Scientist: The starting design is an antibody Fv against a MIF4G domain-containing protein from Strongyloidea. How does it sit?

The target is MSCLQTNSSGIALSSCVLALLLNDYRNRLEVRRRSRLMFRNSVKALFEMYVTFLQIDSCVAKCLVKPMFQCLDVLVDNNPDSDDLVTMGVLMTDHGATLNNINSYLMDRLVVKMRSKICSDDEQMNGYIRRIFLHVLDLWAFGWNELTIPESLTMTYPTVEHKESPPPERKKHVVKKEFGSKESVV

The starting design is VH: QVQLQQSGAELMNPGASVKISCKSTGYTFKNLTIEWVKQRPGHGLEWMGEIELESSFTNHNEKFKGKAIFTADASSNTAYMELSSLTSEDSAVYYCARMVVLDTDADDYWGQGTLVTVSA VL: DVLMTQTPLSLPVSLGDQASISCRSSQTLEDDNDQTYLEWYLQKPGQSPKLLIYKASNRFSGVPDRVSGSGSGTDFTLKISRVEAEDLGVYYCFQLFQEPFTFGGGTKLEIK

A model of the two together, with the target as the first chain:
């Protein structure tokens, strides 16, 4: 809040939206208990506002950093459902490089929690979410650079909402095939 | 004005099951989580758990897992709680409620309560 | 589970008296952002509970000024500065910091 200011007509409207968004952040657990969808949408809006204000007023953008990290932590670590985990993974994919440059310590803590979720028997986890999380871990391990992914890893689960279609023909367990280039240990 | 209307009182035999309804009327309820609260005669209030109507996501008090099942029908704005294997300890008034309050809310909302009596 | 202990169990008063009800939690109800997840409810005879106080000290809409909440950490107090007939009933504290959410045992405010 201390970074909020208005000094143009666009900033005056953005200040009102920002104030509403920060109020939702302050009450994030109550918002989430009422509706997880509303919470997820408020987190997405928070990230969009950060990107917007980075272009307009970096002081305002800076005030959004702690909320962004705290909301990601809720999505991965506070009794998440599958949609929370998808949202978390997508936001980390889209914004991970930026977040890491801001605070690599907090980023590392989130990555540890994502790694723990991949290894868990949590019923909310599925193969689709594990692939998203593994992609984030690969990005994190290689400095958030776009990776060249073997074809066998990209063909199985490309954000599919209907049924999964494993490759119709596969030669599993051959030297370089379906087992990706992910780090040997995480 | 939002109202939570519960189904009527039930007299049940031991071992039976009962399903209590809680219908929301008034406004749109896309953003509604319904909580269930038990009150035995002469005892205090116990939070049993909650269900988000739109997603059917539930949180249970572990004490009532296996005893109570929460379901929802978002199209009719109705939450349900089913109690199974009824015993005399299940004789109580059961409330549904919207207890989660935000700064902009005018009120909390409680159903009128549903008395369940399990015969000895 | 978080244990919520209310005292007294029964509080007989005369109309116009001040009343004070205590609630203690077995662990802190404050988060890292100094938010306190403690509520007070009143249940009048034959009625459903109604919210009085949220976040330990904020009066909910329609609650008269004579009803106030205070406290932090593990120790909380509800005060009624001048008891009126409409204040009679059972008061419950309720924590919503850690699942399962739990009520205190209740305090019956009644006429001497």
């Amino acid at each position: 809040m201390s970074c909020l200011q208005t000094n143009s007509s666009g900033i005056a409207l953005s200040s009102c939206v920002l104030a509403l968004l920060l109020n939702d952040y302050r009450n994030r657990l109550e918002v989430r208990r009422r509706s997880r969808l509303m919470f997820r949408n408020s987190v997405k809006a928070l990230f969009e506002m950060y990107v917007t204000f980075l272009q307009i007023d970096s002081c305002v953008a800076k005030c959004l950093v702690k909320p962004m990290f705290q909301c990601l932590d809720v999505l991965v670590d506070n009794n998440p459902d599958s949609d929370d985990l998808v949202t978390m993974g997508v936001l980390m994919t889209d914004h991970g490089a930026t977040l890491n440059n801001i605070n690599s310590y907090l980023m590392d803590r989130l990555v540890v929690k994502m790694r723990s979720k991949i290894c868990s028997d949590d019923e909310q986890m599925n193969g689709y979410i594990r692939r998203i999380f593994l992609h984030v871990l690969d990005l994190w391990a290689f400095g958030w650079n776009e990776l060249t992914i073997p074809e066998s890893l990209t063909m199985t689960y490309p954000t599919v909402e209907h049924k999964e279609s494993p490759p119709p023909e596969r030669k599993k367990h051959v030297v370089k095939k379906e087992f990706g280039s992910k780090e040997s240990v995480v | 004005q939002v109202q939570l209307q519960q189904s009527g009182a039930e007299l049940m035999n031991p071992g039976a099951s009962v399903k209590i309804s809680c219908k929301s009327t008034g406004y749109t309820f896309k953003n509604l989580t319904i909580e269930w609260v038990k009150q035995r005669p002469g005892h205090g209030l116990e939070w049993m758990g909650e269900i988000e109507l739109e997603s059917s996501f539930t949180n249970h008090n572990e004490k009532f897992k296996g005893k109570a099942i929460f379901t929802a029908d978002a199209s009719s704005n109705t939450a349900y709680m089913e109690l199974s294997s009824l015993t005399s300890e299940d004789s109580a008034v059961y409330y549904c409620a919207r207890m989660v309050v935000l700064d902009t809310d005018a009120d909390d909302y409680w159903g009128q309560g549903t008395l369940v009596t399990v015969s000895a | 589970d978080v244990l919520m202990t209310q005292t007294p169990l029964s509080l007989p008063v005369s109309l116009g008296d001040q009343a004070s009800i205590s609630c203690r939690s077995s662990q802190t109800l404050e988060d890292d952002n100094d938010q306190t997840y403690l509520e007070w409810y009143l249940q009048k005879p034959g009625q459903s509970p109604k919210l009085l106080i949220y976040k330990a000290s904020n009066r909910f809409s329609g609650v008269p000024d004579r009803v106030s909440g205070s406290g932090s950490g593990t120790d909380f107090t509800l005060k009624i500065s001048r008891v009126e007939a409409e204040d009679l009933g059972v008061y419950y504290c309720f924590q919503l910091f850690q699942e399962p959410f739990t009520f205190g045992g209740g305090t019956k405010l009644e006429i001497k």

Colleague: It covers a largely helical, arginine-rich stretch. H:Glu35 and H:Glu50 form salt bridges with Arg33, CDR-H3 lies against Glu30 and Arg34, and the light chain meets Asn27, Leu29 and Glu30. H: and L: mark the binder's heavy and light chains, each numbered sequentially; unprefixed residues are the target's. All structures and outcomes here are computed predictions, and real binding may differ.

Scientist: Should I expect H:T33E to boost binding?

Colleague: No, expect a decline. H:Thr33 in CDR-H1 hydrogen-bonds to the backbone of Arg33 and Arg34 and packs against Arg34. With glutamate, no reliable pose emerges. Despite the nearby arginines, a long, charged side chain may fit poorly so close to the target's backbone.

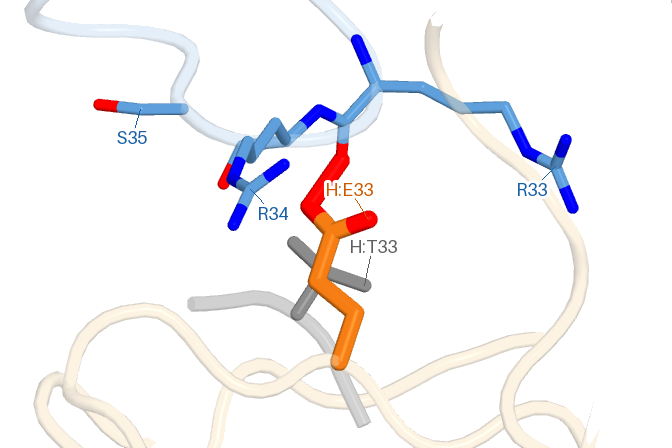
H:T33E beside Arg33, Arg34 and Ser35, with the old side chain gray, the new one orange and target residues blue. In every panel, a dashed line is a polar contact in that particular model; a bond that most other predictions lack is treated as absent in the text.

Scientist: Where does the H:V100H variant land relative to the incumbent, our best design so far?

Colleague: Below it, by prediction. H:Val100 in CDR-H3 rests against Glu30 and Arg33 while its backbone hydrogen-bonds to Arg34. Histidine leaves the placement uncertain, perhaps because its larger, polar ring crowds that spot.

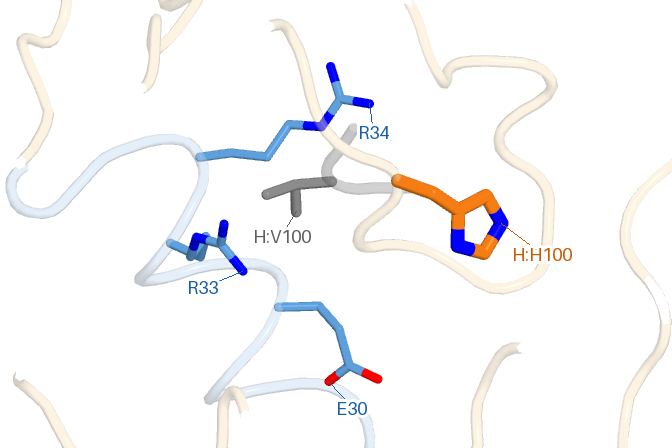
H:V100H with Glu30, Arg33 and Arg34.

Scientist: Does a variant with H:F57Y, H:L102V and L:K55L bind more tightly?

Colleague: No, predicted binding is weaker. In the incumbent, H:Phe57 lies against Arg36 and Asp81, H:Leu102 covers Glu30, Val31 and Arg34, and L:Lys55 bonds with Asn27 and Glu30. The variant has no dependable pose. Valine has less reach and leucine cannot form lysine's salt bridge, but neither can be blamed individually.

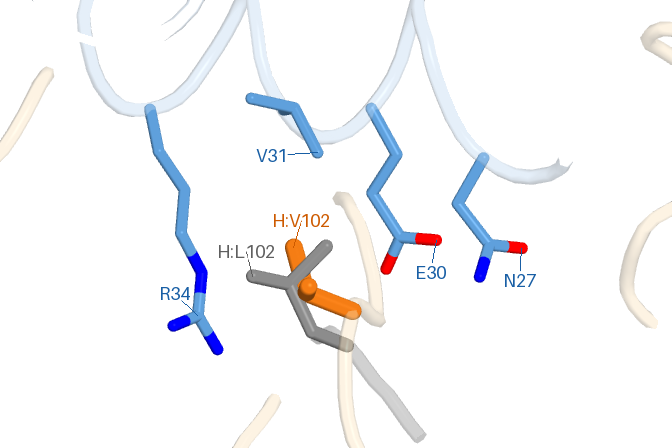
H:L102V with Asn27, Glu30, Val31 and Arg34.

Scientist: Assume L:N33D is introduced. Is binding predicted to drop?

Colleague: No, it's predicted to rise. L:Asn33 in CDR-L1 only grazes Tyr25, Arg28, Lys66 and Gln70. Aspartate forms salt bridges with Arg28 and Lys66, and both packs against and hydrogen-bonds to Tyr25. Adding negative charge between two basic residues, with almost no change in size, likely explains the gain. This becomes the incumbent.

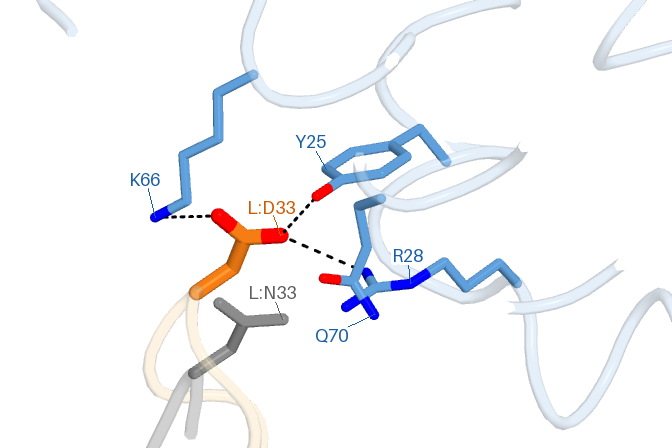
L:N33D with Tyr25, Arg28, Lys66 and Gln70.

Scientist: Would H:E52Q be expected to boost binding?

Colleague: No, a decline is likely. H:Glu52 in CDR-H2 sits against Ser35, hydrogen-bonding to it and to the Arg36 backbone. Glutamine keeps the shape and drops the charge, and in this design it yields no trustworthy pose, so the contacts cannot say why.

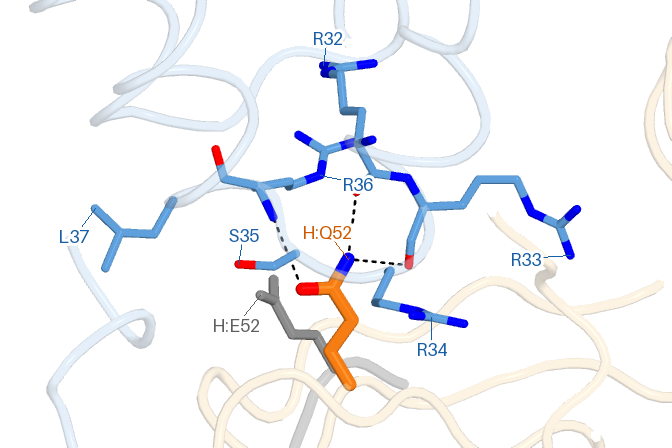
H:E52Q with the stretch from Arg32 to Leu37.

Scientist: Where does H:F57Q with L:K55D land?

Colleague: Far below the incumbent in the prediction, with no settled pose. The ring against Arg36 and Asp81 is gone, and the lysine that pairs with Glu30 becomes an acid. Repulsion from Glu30 is plausible, though the two effects cannot be separated.

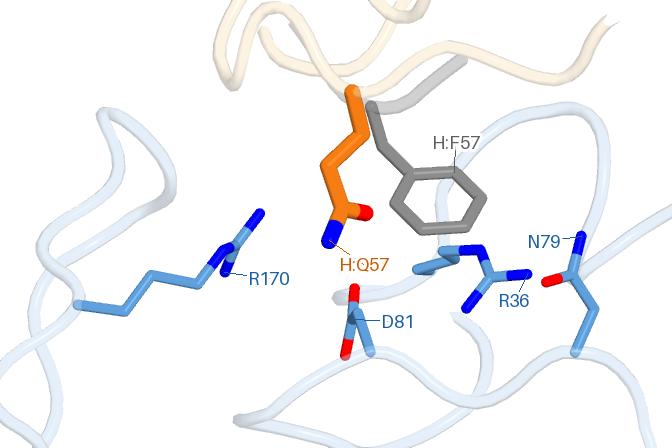
H:F57Q with Arg36, Asn79 and Asp81, the variant laid onto the earlier design's pose.

Scientist: Does the L:L96Y variant bind more tightly than the incumbent?

Colleague: Yes, it is predicted to. L:Leu96 in CDR-L3 hardly reaches Arg33, whereas tyrosine packs against Leu29 and Glu30 and hydrogen-bonds to Glu30. That added surface and polar contact apparently outweigh losses in CDR-L1: the L:Asp31 salt bridge with Arg28, and hydrogen bonds from L:Asp32 to Lys66 and L:Asp33 to Tyr25. The change carries forward.

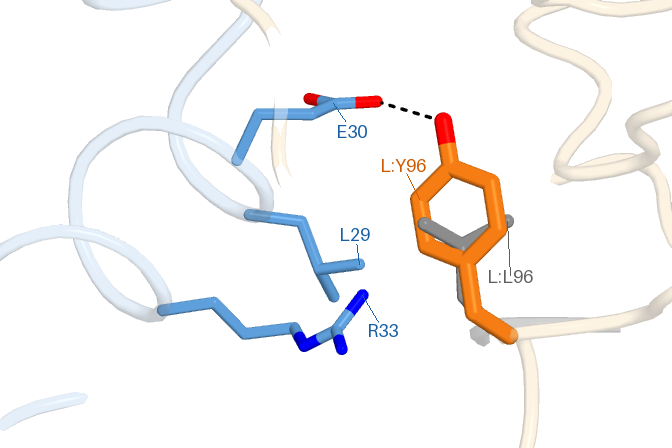
L:L96Y with Leu29, Glu30 and Arg33.

Scientist: Suppose H:F57Y is introduced alone. Is binding predicted to drop?

Colleague: Yes, it is. Tyrosine keeps the CDR-H2 phenylalanine's packing on Arg36 and Asp81 and adds a hydrogen bond to Arg36, but the pose shifts. These local contacts don't explain the decline; an extra hydrogen bond is no guarantee of improvement.

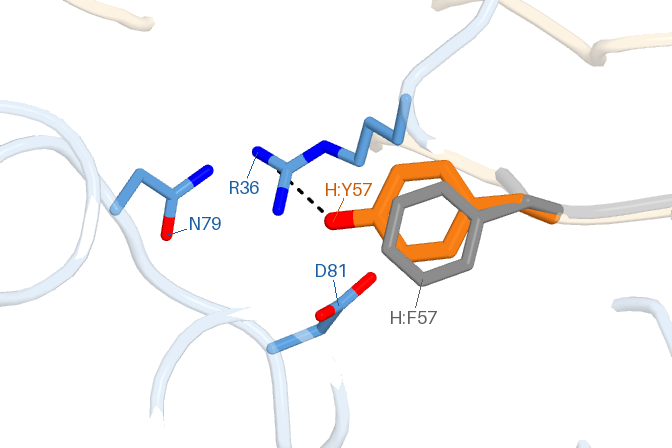
H:F57Y with Arg36, Asn79 and Asp81, the old binder laid onto the new pose.

Scientist: Should I expect a boost from H:L32Y, H:F57Y and L:E99Y together?

Colleague: Yes, a boost is likely. L:Tyr99 in CDR-L3 packs against Asn79, which glutamate only brushed. H:Tyr57 keeps the old packing, and H:Tyr32, like leucine, scarcely meets Arg34.

Elsewhere, H:Leu102 gains Asn27 and the H:Asp105 backbone bonds to Arg34, while H:Thr33 loses its bond there and H:Asn31 its packing on Ser35. H:Lys30 replaces H:Arg98 as a like charge near Arg34. Since H:F57Y alone does worse, its partners probably matter, but neither is isolated. All three carry forward.

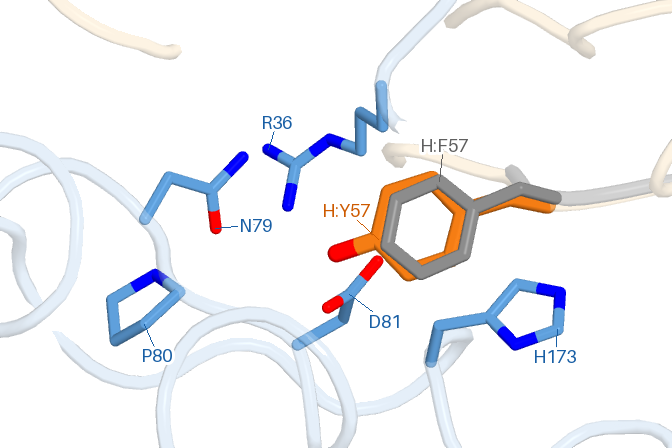
H:F57Y with Arg36, Asn79, Pro80 and Asp81, the old binder laid onto the new pose.

Scientist: Where does the variant with H:D107T, L:Y37W and L:F94L land?

Colleague: Below the incumbent, as modelled. Threonine gives up the salt bridge H:Asp107 now makes with Arg34. L:Trp37 adds Asn27 to tyrosine's contact with Leu29, and L:Leu94 just grazes Arg33, where phenylalanine had no stable contact. H:Thr33 and H:Glu52 regain hydrogen bonds, but H:Val100 loses its Glu30 packing and its bond to Arg34. CDR-H3's loosened hold on Arg34 may be the cost, though no single change is implicated.

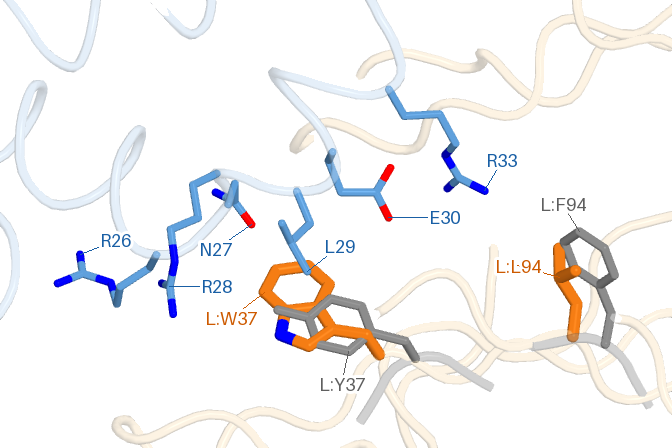
L:Y37W and L:F94L with the stretch from Arg26 to Glu30, and Arg33.

Scientist: Does the H:E35M variant bind more tightly?

Colleague: No, its computed binding is weaker. H:Glu35 pairs with Arg33, while uncharged methionine makes no lasting target contact. H:Asn31 and H:Thr33 gain hydrogen bonds, but H:Val100, H:Leu102 and H:Asp105 each lose a contact with Arg34. The salt bridge may therefore help position the neighboring loops too.

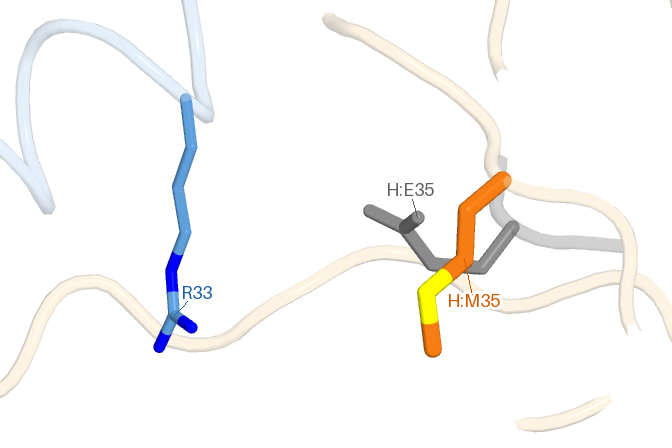
H:E35M with Arg33.

Scientist: Assume H:T33S and H:E52Q go in together. Is binding predicted to drop?

Colleague: No, it's predicted to rise. Serine gives up threonine's bond to the Arg33 backbone and only skims Arg33 and Arg34. H:Gln52 hydrogen-bonds to the backbone of Arg32, Arg33 and Arg36, where glutamate reached only Arg36, and packs against Arg34 as well as Ser35. H:Lys30 also leaves Arg34's vicinity.

Unlike glutamate, glutamine can donate hydrogen bonds to backbone carbonyls. It fares worse alone in the earlier design, so serine may make room for it, or the intervening changes may matter. The pair becomes the incumbent.

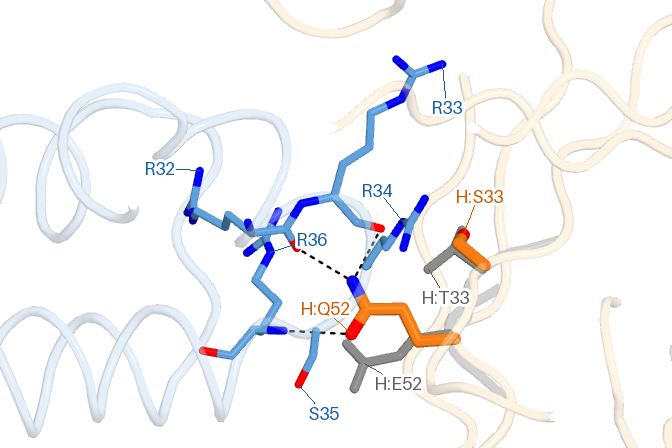
H:E52Q and H:T33S with the stretch from Arg32 to Arg36.

Scientist: Should I expect H:D107E to boost binding?

Colleague: No, expect about the same. The longer acid keeps the salt bridge with Arg34 and adds packing there, while H:Asp103 loses a salt bridge with Arg26. These may offset each other, and the incumbent keeps aspartate.

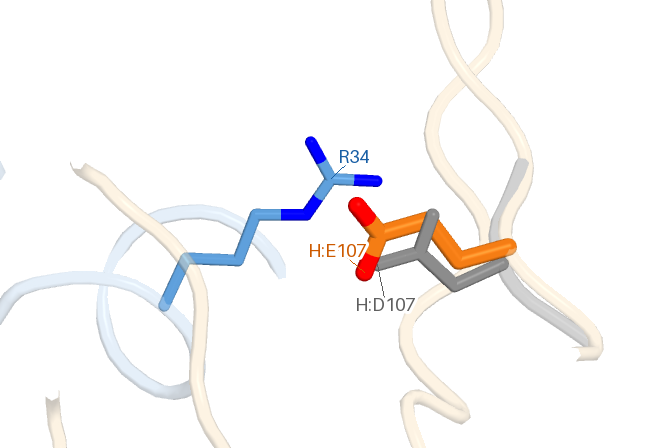
H:D107E with Arg34.

Scientist: Where does H:L102Y with L:Y99W land?

Colleague: Its predicted place is below the incumbent. H:Tyr102 adds Val31 to leucine's contacts with Asn27, Glu30 and Arg34, and L:Trp99 meets Asn79 as tyrosine does. H:Asp103 again loses Arg26. The extra bulk may disturb the fit, but which ring matters is unresolved.

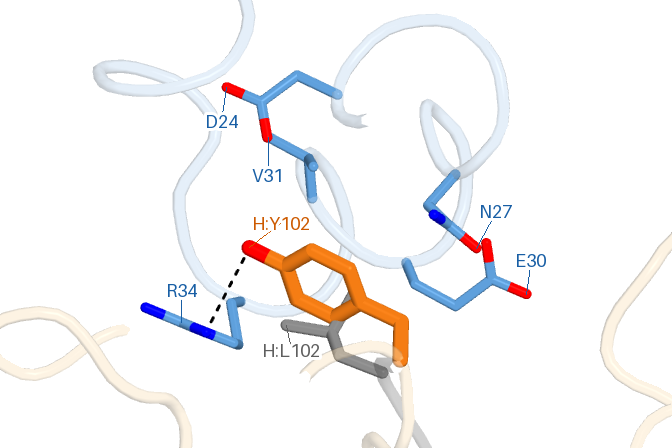
H:L102Y with Asp24, Asn27, Glu30, Val31 and Arg34.

Scientist: Which design is best overall?

Colleague: The one carrying H:L32Y, H:T33S, H:E52Q, H:F57Y, L:N33D, L:L96Y and L:E99Y. It is predicted to bind far better than the start, with a confidently modelled interface.

Its sequence is VH: QVQLQQSGAELMNPGASVKISCKSTGYTFKNYSIEWVKQRPGHGLEWMGEIQLESSYTNHNEKFKGKAIFTADASSNTAYMELSSLTSEDSAVYYCARMVVLDTDADDYWGQGTLVTVSA VL: DVLMTQTPLSLPVSLGDQASISCRSSQTLEDDDDQTYLEWYLQKPGQSPKLLIYKASNRFSGVPDRVSGSGSGTDFTLKISRVEAEDLGVYYCFQYFQYPFTFGGGTKLEIK

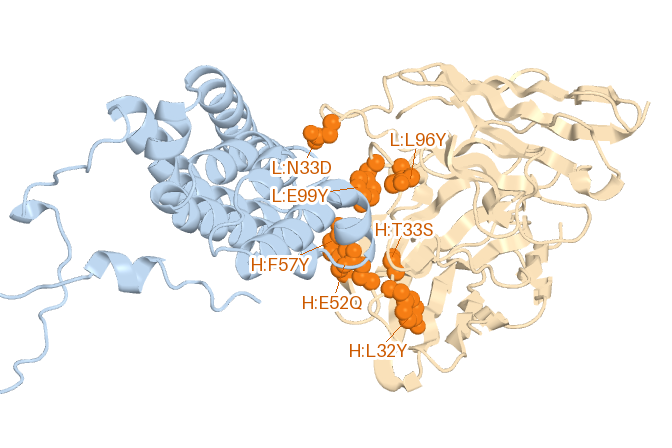
The final complex, with the target pale blue, the binder pale orange and side chains that differ from the start as orange spheres.

Scientist: What does this target want from a binder?

Colleague: The predictions favor acids facing its basic residues: H:Glu35 at Arg33, H:Asp105 and H:Asp107 at Arg34, H:Asp103 at Arg26, and L:Asp33 between Arg28 and Lys66. Around Glu30 they favor positive L:Lys55, the ring and hydroxyl of L:Tyr96, and aliphatic H:Val100 and H:Leu102. H:Gln52 suits the target's backbone when accompanied by small H:Ser33. H:Tyr57 against Arg36 and L:Tyr99 against Asn79 have support only in combination.

They disfavor glutamate at H:33, histidine at H:100 and removing the charge at H:35. Less certainly, because those changes come in groups, they argue against replacing L:Lys55, neutralizing H:Asp107, or enlarging H:Leu102 and L:Tyr99 together.